Scientist: The target is the MABP domain of chicken multivesicular body subunit 12A: AAPLSGVGWAAGPESAPAGWSVITISVEGSAANLGKGFGHKGGYLCVSTAAPGSAGPVVTDVQVLSDRNPQPAGYSRAPEFPEPRSGVSRKKRLYVRLQPRGAAETAVFDIKLSGKSRAVPQYMKIGEIGSFAIWCKKGA

The starting antibody Fv is: VH: QVQLQESGPGLVKPSQTLSLTCSFSGFSLSTLYIAVGWIRQPSGKGLEWLAHIDWQGEKDYNPSLKSRLTISKDTSKNQVSLKITSVTAADTAVYFCARENPYYSRTDSWGQGTLVTVSS VL: DIQMTQSTSSLSASVGDRVTITCRASQSIDGYLNWYQQKPGKAVKLLIYWASSLYSGVPSRFSGSGSGTDYTLTISSLQQEDFATYFCQQRYSLPYTFGQGTKLEIK

Folding the sequences together gives this model.
């Protein structure tokens, strides 16, 4: 499996750039629309995977924080698609930690969404956005 | 070829607002992950990071100076501007703009700098 | 703020020497450390980012190492054009602070 090279927001299933995959369905099969608080239909997480052997960065951690929390040290804000940014100025922020592929001891390989009461085996819960719990899978 | 050039007033009186413009070529601030930042260096002293604005218009400021700083961009003109209000002699420095890629933790192209002197 | 300390402000060396410049952070910065070269009247140049990644176009005689709080820049065989001031910078947390600089002078 390939580690993620990015985590971002997409306004709709067709909004992410080439090489990014939009997470449209929760583990229960429900539409995974996180953008409800923005007055429009879209608001999805999306991910990109690191090409094998690439020198580019890999995602080593993802945090979901309140908009009242400062940006964590060593993290970057998740990109939003399309540009310019719209509708992501709600109470939750998404941050990614990026490191060079050779320096990373662990990386994030997948993200899943579930209803708040549903556990996702072998994944770590990293937070909640809207009606969904957000889960990541880490490995070496 | 990436180039950045700073322009500013040269001389500013205390309590006034310092306005700086970074004009750049060879890249676009619409490119994924790219940011343009400002760094200053008082004479004979170290470098101080001031602010940046990224491709999505997100801004970060040096917290010690945040109340006095405003950064903005004009993507169509390839320009980024910085304003510093209520200047004092402590704001006398060479001001640099630079291209950043925060996702790669890089500041990889710098302008040559422009001297600003705050003097009555 | 994370303080970055370059304990040596000035360093004399000859062409061909191996030179090491150090930088210490007041807390761990997890490899988010860059090295720059500054010459009077010239644009500042990035040499190393992420502690040890050599920037494109930078000669291979430059290398970086370190982890946690302690970082080094090494020039394996000093050239005439390498006489300059060298700064480290952390990009781990705001504000992205610089060391005071180490001036490398001809012996």
């Amino acid at each position: 499996a390939a580690p993620l090279s990015g985590v971002g927001w997409a306004a709709g299933p067709e909004s992410a750039p080439a090489g990014w995959s939009v997470i449209t369905i929760s583990v229960e099969g429900s539409a995974a629309n996180l953008g409800k608080g923005f007055g429009h239909k879209g608001g999805y997480l999306c991910v990109s995977t690191a090409a094998p052997g690439s020198a580019g960065p890999v995602v080593t951690d993802v945090q979901v924080l309140s908009d009242r929390n400062p940006q964590p040290a060593g993290y970057s804000r998740a990109p939003e698609f399309p540009e310019p940014r719209s509708g992501v100025s709600r109470k939750k922020r998404l941050y990614v930690r990026l490191q060079p592929r050779g320096a990373a001891e662990t990386a994030v390989f997948d993200i899943k969404l579930s209803g708040k009461s549903r556990a996702v085996p072998q994944y770590m819960k990293i937070g909640e956005i809207g009606s969904f719990a957000i889960w990541c899978k880490k490995g070496a | 070829q990436v180039q950045l050039q700073e322009s500013g007033p040269g001389l500013v009186k205390p309590s006034q607002t310092l306005s700086l413009t970074c004009s750049f070529s060879g890249f676009s601030l619409s490119t994924l992950y790219i940011a343009v930042g400002w760094i200053r260096q008082p004479s004979g002293k170290g470098l101080e990071w001031l602010a940046h604005i990224d491709w999505q218009g997100e801004k970060d400021y040096n917290p010690s100076l945040k109340s006095r700083l405003t950064i903005s961009k004009d993507t169509s003109k390839n320009q980024v501007s910085l304003k510093i209000t209520s200047v004092t002699a402590a704001d006398t420095a060479v001001y640099f703009c630079a291209r950043e890629n925060p996702y790669y933790s890089r500041t990889d192209s710098w302008g040559q700098g422009t001297l600003v002197t705050v003097s009555s | 703020d994370i303080q970055m300390t370059q304990s040596t402000s000035s360093l004399s060396a000859s062409v061909g020497d191996r030179v090491t410049i150090t930088c210490r952070a007041s807390q761990s910065i997890d490899g988010y450390l860059n090295w720059y070269q500054q010459k009077p009247g010239k644009a500042v140049k990035l040499l190393i980012y992420w502690a040890s990644s050599l920037y494109s176009g930078v000669p291979s005689r430059f290398s970086g190492s370190g982890s946690g709080t302690d970082y080094t820049l090494t020039i394996s065989s000093l050239q005439q054009e390498d006489f300059a001031t060298y700064f480290c910078q952390q990009r781990y947390s705001l504000p992205y602070t610089f060391g005071q600089g180490t001036k490398l002078e001809i012996k």

All structures and binding effects here are computed predictions, not measurements.

The first round is H:D60->H + L:Y32->D, numbering sequentially along the heavy (H:) and light (L:) chains and leaving target residues unprefixed. H:D60 forms a salt bridge with R77, while L:Y32 rests on G74 and hydrogen-bonds to the G74 and L98 backbones. How do these edits alter the interaction?

Colleague: The predicted interaction is greatly diminished, and no reliable pose emerges. Losing the salt bridge or the aromatic ring could be responsible, but their effects can't be separated. The start remains the running best.

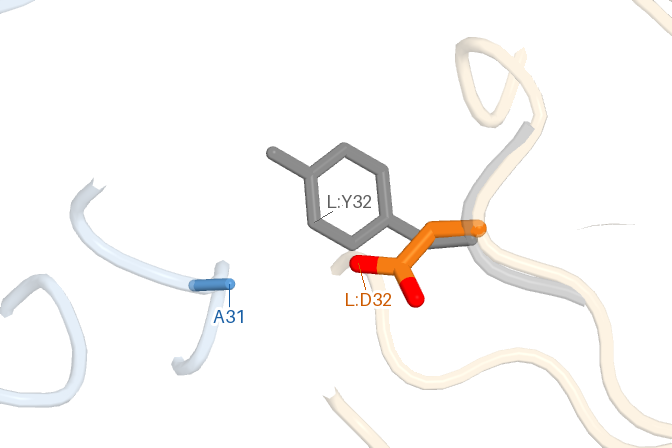
L:Y32->D near target A31, with the old binder overlaid on the new pose, the old side chain gray, the new orange and the target blue. Throughout, dashed lines are the polar contacts of just the one model drawn; the discussion ignores those that don't recur across predictions.

Scientist: H:Q56 lies against P79, E80 and E83 and hydrogen-bonds to the E80 backbone. Tell me if H:Q56->H compromises binding.

Colleague: Yes, predicted binding is severely compromised, so the edit is dropped. The binder can't be placed with confidence. Perhaps a rigid imidazole cannot reproduce the hydrogen bond of glutamine's flexible amide.

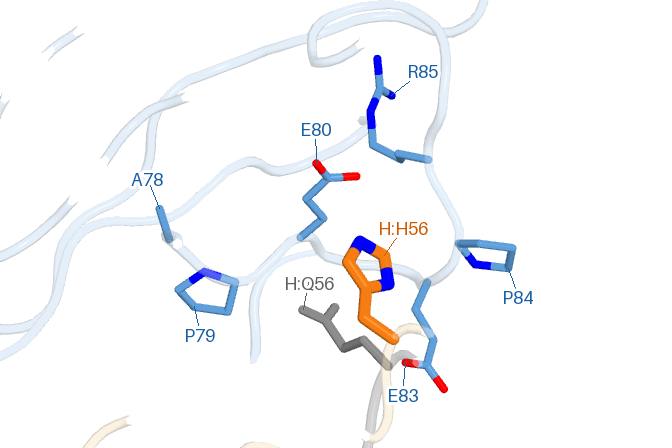
H:Q56->H beside target P79, E80 and E83.

Scientist: L:W50 sits against P57, Q99 and P100. Does L:W50->L make this a weaker binder?

Colleague: Yes, it is predicted to be far weaker, with no dependable pose, and tryptophan stays. Prolines pack well against broad aromatic faces, which leucine probably cannot replace.

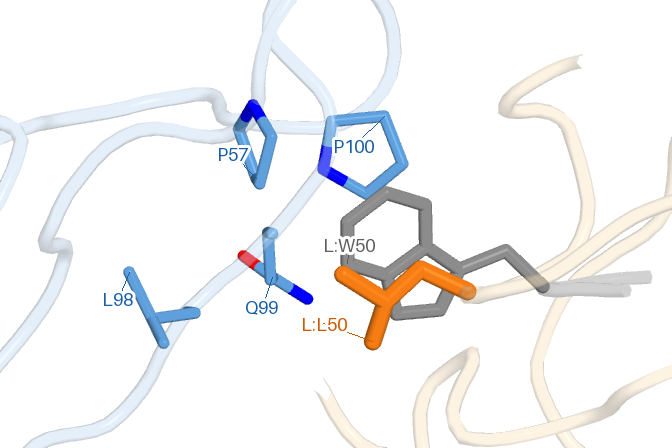
L:W50->L with target P57, Q99 and P100.

Scientist: H:K59 only grazes R77. How does H:K59->E alter the interaction?

Colleague: It leaves the modelled interaction about the same and isn't kept. The glutamate finds no lasting partner, which may explain why reversing the charge matters little. Nearby, H:D54 replaces H:E58 in pairing with R77, and H:Q56 leaves E83.

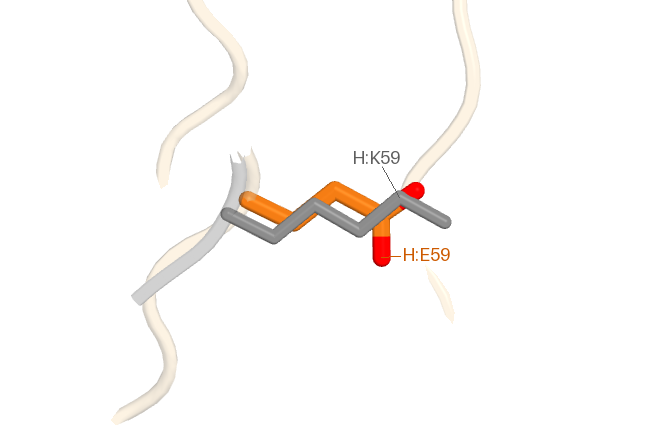
H:K59->E, with no target residue close enough to draw.

Scientist: In the third heavy loop, H:N101 has no steady contact, while H:Y103 touches S76, P79 and L98 and hydrogen-bonds to the R77 backbone. Does H:N101->D + H:Y103->W compromise binding?

Colleague: No, predicted binding is intact but no better, so neither edit is kept. Tryptophan meets P57 and L98 and bonds to the S5 backbone. The second heavy loop also trades partners, with H:E58 pairing with R93 instead of R77, so gains may offset losses.

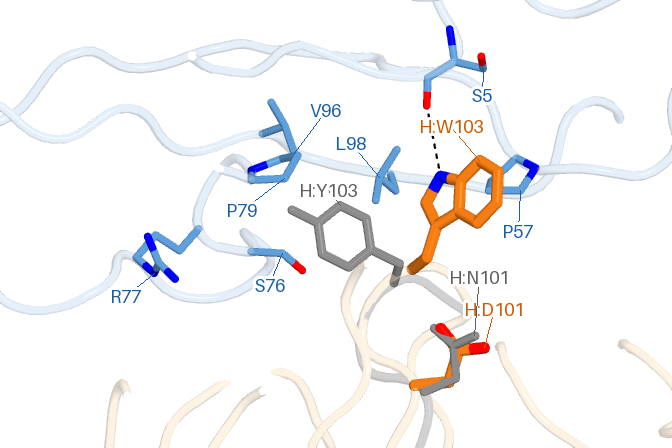
H:N101->D + H:Y103->W, with target residues including S5, P57, R77 and L98.

Scientist: L:Y92 covers A73 and G74, and its backbone hydrogen-bonds to that of G74. Is the binder weaker with L:Y92->F?

Colleague: No, computed binding is essentially unchanged, and tyrosine stays. Phenylalanine makes the same contacts, suggesting that the hydroxyl is dispensable.

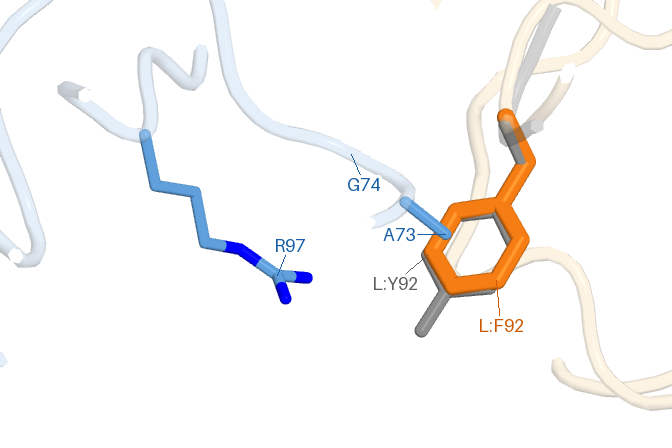
L:Y92->F beside target A73, G74 and R97.

Scientist: L:G31, in the first light loop, has no stable target contact. What does L:G31->N do to the interaction?

Colleague: The predicted interaction is enhanced, and this becomes the running best. Asparagine makes no stable contact either, but L:Y32 gains a hydrogen bond to Q99. H:Y103 moves from S76 to P57 and the S5 backbone, while H:Q56 leaves E83. The benefit looks indirect, possibly because replacing glycine steadies the loop.

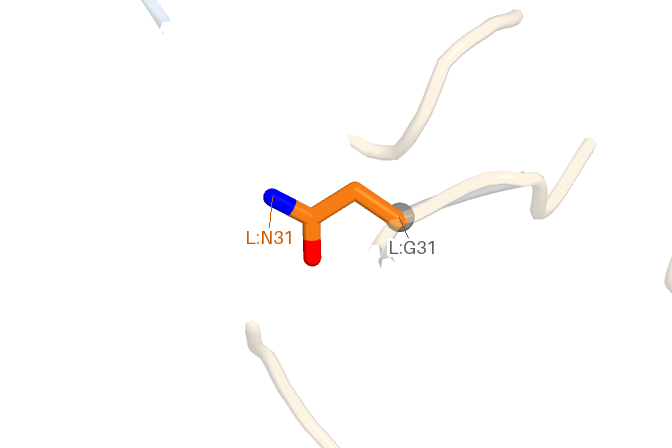
L:G31->N, with no target residue within drawing range.

Scientist: H:L32 now touches P79 and F81. L:Y32 rests on G74 and bonds to Q99 and the G74 and L98 backbones. Tell me if H:L32->N + L:Y32->E compromises binding.

Colleague: Yes, badly, according to the prediction, and both edits are discarded. No trustworthy pose remains. Each puts a polar or charged group where a nonpolar surface packed, so either could be at fault.

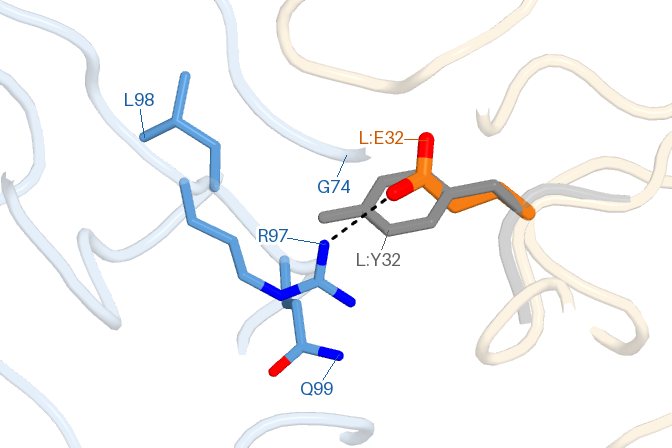
L:Y32->E with target G74, R97, L98 and Q99.

Scientist: L:Y32 therefore keeps those contacts, and H:N101 still has no steady partner. Does H:N101->D + L:Y32->F make a weaker binder?

Colleague: No, a slightly stronger one is predicted, and both edits join the running best. Phenylalanine stays on G74 without tyrosine's hydrogen bonds, so the ring seems to be enough. H:D101 makes no lasting contact. The contacts don't explain the gain, and neither edit can take sole credit.

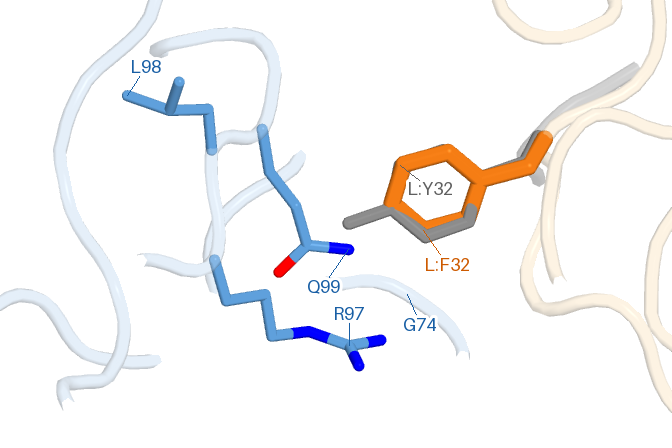
L:Y32->F with target G74, R97, L98 and Q99.

Scientist: L:S53, in the second light loop, doesn't consistently reach the target. How does L:S53->T alter the interaction?

Colleague: It leaves the computed interaction much as it was and is set aside. Threonine also lacks a steady contact, so its extra methyl probably matters little. Elsewhere, L:F32 picks up Q99 and H:E58 loses its salt bridge to R85.

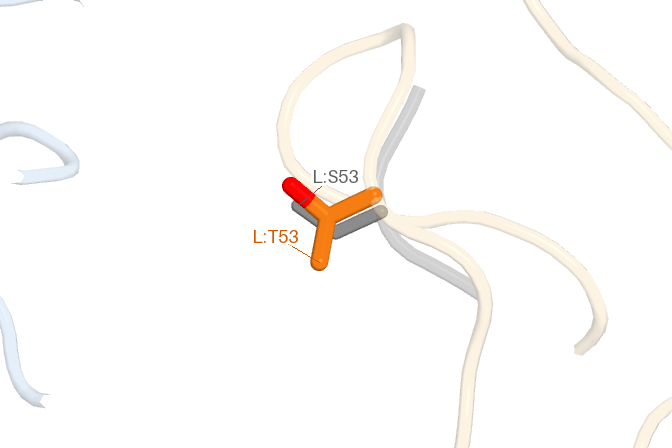
L:S53->T, with no target residue near enough to show.

Scientist: L:Y96, in the third light loop, hydrogen-bonds to Q71. Is binding compromised by L:Y96->R?

Colleague: No, expected binding is about the same, and tyrosine stays. Arginine only brushes Q71, and the bridge from H:E58 to R85 goes, so neither contact appears essential.

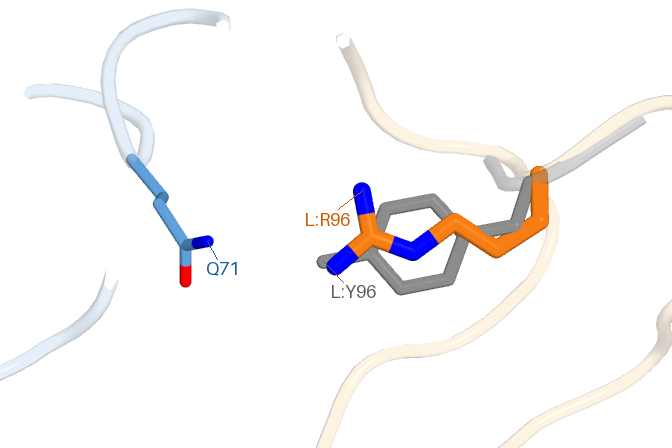
L:Y96->R beside target Q71.

Scientist: In the running best, H:Q56 bonds to the E80 backbone and touches P84. Does H:Q56->H weaken the binder in this setting?

Colleague: Yes, predicted binding is far weaker, so glutamine stays. This time histidine lies against P79 and E80, with a backbone hydrogen bond to E83. H:K73 gains a salt bridge to E83, while H:E58 stops packing against R77. The hydrogen bond to E80 is gone, which plausibly outweighs the new contacts.

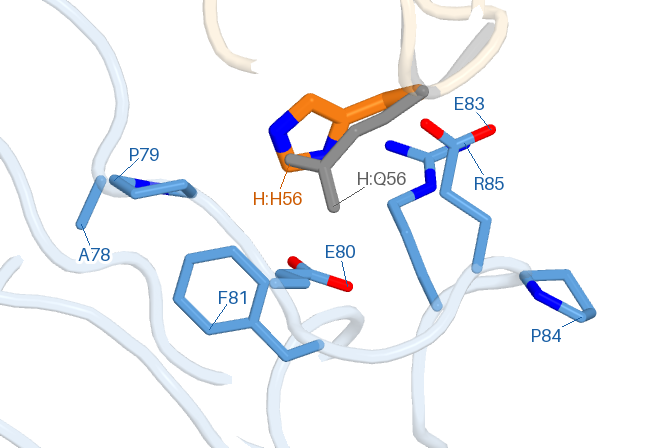
H:Q56->H among target P79, E80, E83 and P84.

Scientist: H:Y103 touches P57 and L98 and bonds to the S5 backbone, while L:N31 has no regular partner. How does H:Y103->F + L:N31->T change the interaction?

Colleague: The modelled interaction is essentially unaltered, and the pair isn't adopted. Phenylalanine keeps P57 and L98 but loses the S5 bond, which therefore seems optional. Threonine makes no steady contact, and H:W55 gains P84.

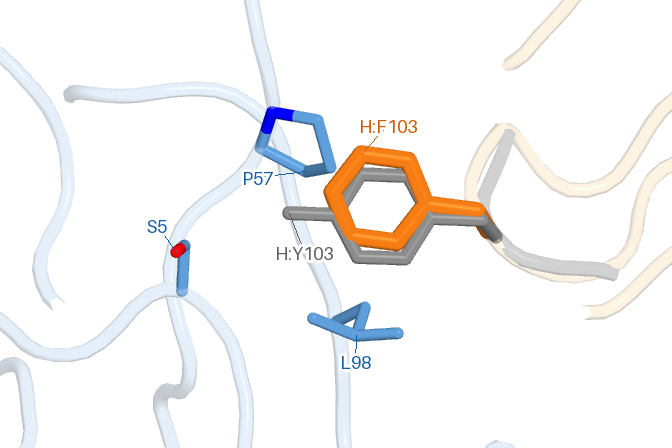
H:Y103->F with target S5, P57 and L98.

Scientist: H:P102, in the third heavy loop, just skims S76. Tell me if H:P102->I compromises binding.

Colleague: It doesn't; it strengthens predicted binding and gives a new running best. Isoleucine still only skims S76, but H:W55 gains a hydrogen bond to E83 and H:Y104 settles against G56. Removing proline's backbone constraint may help the surrounding loops fit.

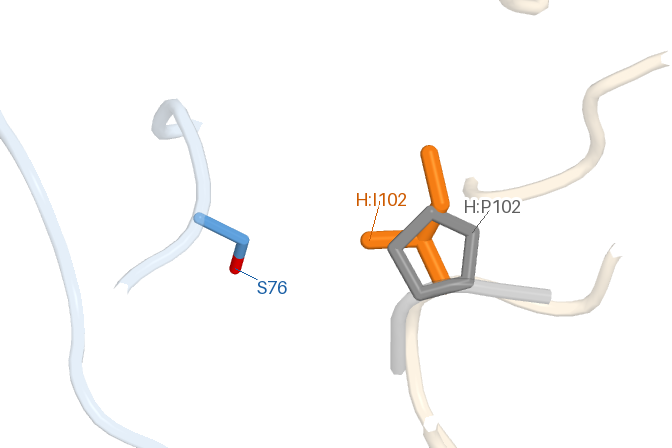
H:P102->I beside target S76.

Scientist: Next door, H:Y103 still meets P57, L98 and the S5 backbone. Does H:Y103->R make a weaker binder?

Colleague: No, predicted binding is about unchanged, and tyrosine is retained. Arginine lies along P57 and bonds to the S5 and P57 backbones, its long chain perhaps standing in for the ring. L:W50 takes up L98 and H:L32 reaches W20. Against that, the second heavy loop loses polar links to R77, E83 and R93, and H:E58 approaches the like-charged E80.

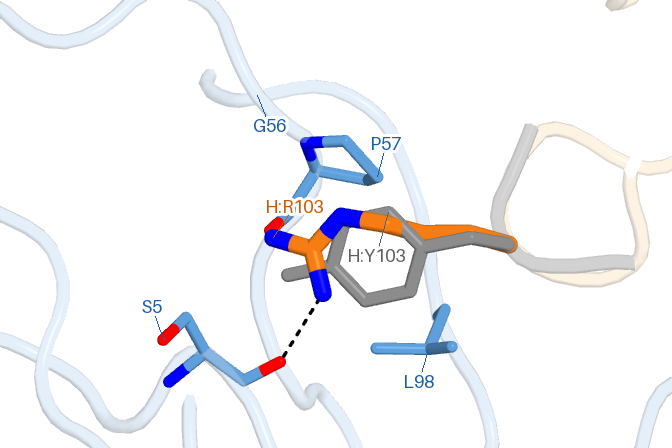
H:Y103->R with target S5, G56, P57 and L98.

Scientist: Starting from those same tyrosine contacts, how does H:Y103->W alter the interaction?

Colleague: It leaves the predicted interaction much the same and isn't kept. Tryptophan lies against S5, P57 and L98. The recent H:W55 and H:Y104 gains disappear, and H:E58 leaves R93 and nears the acidic E83. Every replacement at H:103 touches P57, which may account for this tolerance.

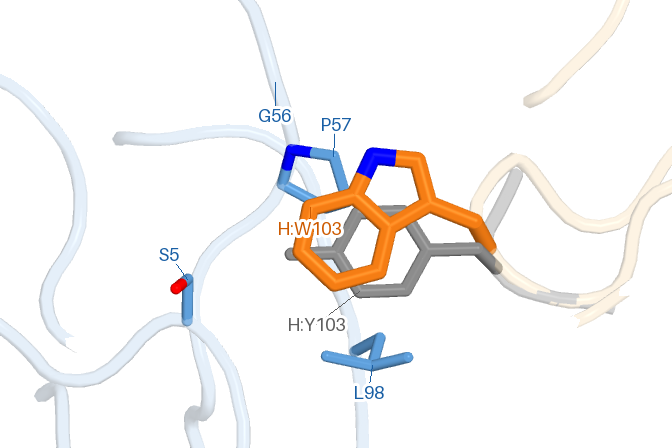
H:Y103->W with target S5, G56, P57 and L98.

Scientist: Which design is best overall?

Colleague: The one carrying L:G31->N + H:N101->D + L:Y32->F + H:P102->I. It is predicted to bind far better than the start, with a confidently modelled interface: VH: QVQLQESGPGLVKPSQTLSLTCSFSGFSLSTLYIAVGWIRQPSGKGLEWLAHIDWQGEKDYNPSLKSRLTISKDTSKNQVSLKITSVTAADTAVYFCAREDIYYSRTDSWGQGTLVTVSS VL: DIQMTQSTSSLSASVGDRVTITCRASQSIDNFLNWYQQKPGKAVKLLIYWASSLYSGVPSRFSGSGSGTDYTLTISSLQQEDFATYFCQQRYSLPYTFGQGTKLEIK

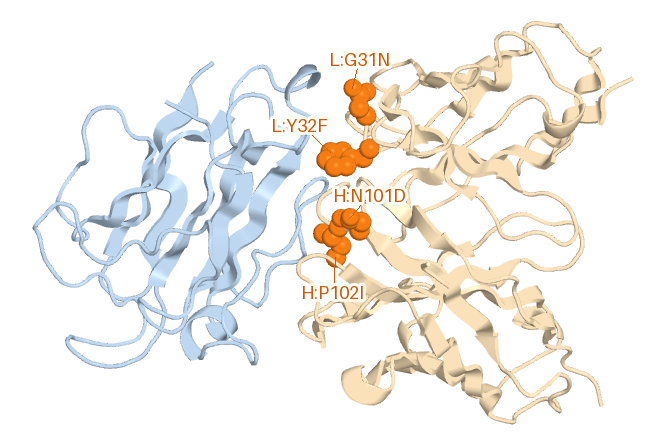
The final complex, with the target pale blue, the binder pale orange and side chains that differ from the start as orange spheres.

Scientist: What does this target want from a binder?

Colleague: The predictions favor rings against its proline- and glycine-containing loops: L:W50 on P57 and P100, H:W55 on P79, H:Y104 on G56 and P57, and tyrosine or phenylalanine at L:32 and L:92 over G74. H:L32 adds nonpolar packing against P79 and F81, and H:Q56 offers an amide for the E80 backbone. The acidic H:D54, H:E58 and H:D60 face the basic patch of R77, R85 and R93, although their pairings shift.

H:103 accepts aromatic residues or arginine. Positions that hardly contact the target matter too, with asparagine favored over glycine at L:31 and isoleucine over proline at H:102.

The predictions argue against histidine at H:56 and leucine at L:50. They also disfavor an acid at L:32 combined with H:D60->H or H:L32->N, though the blame within those pairs is unresolved.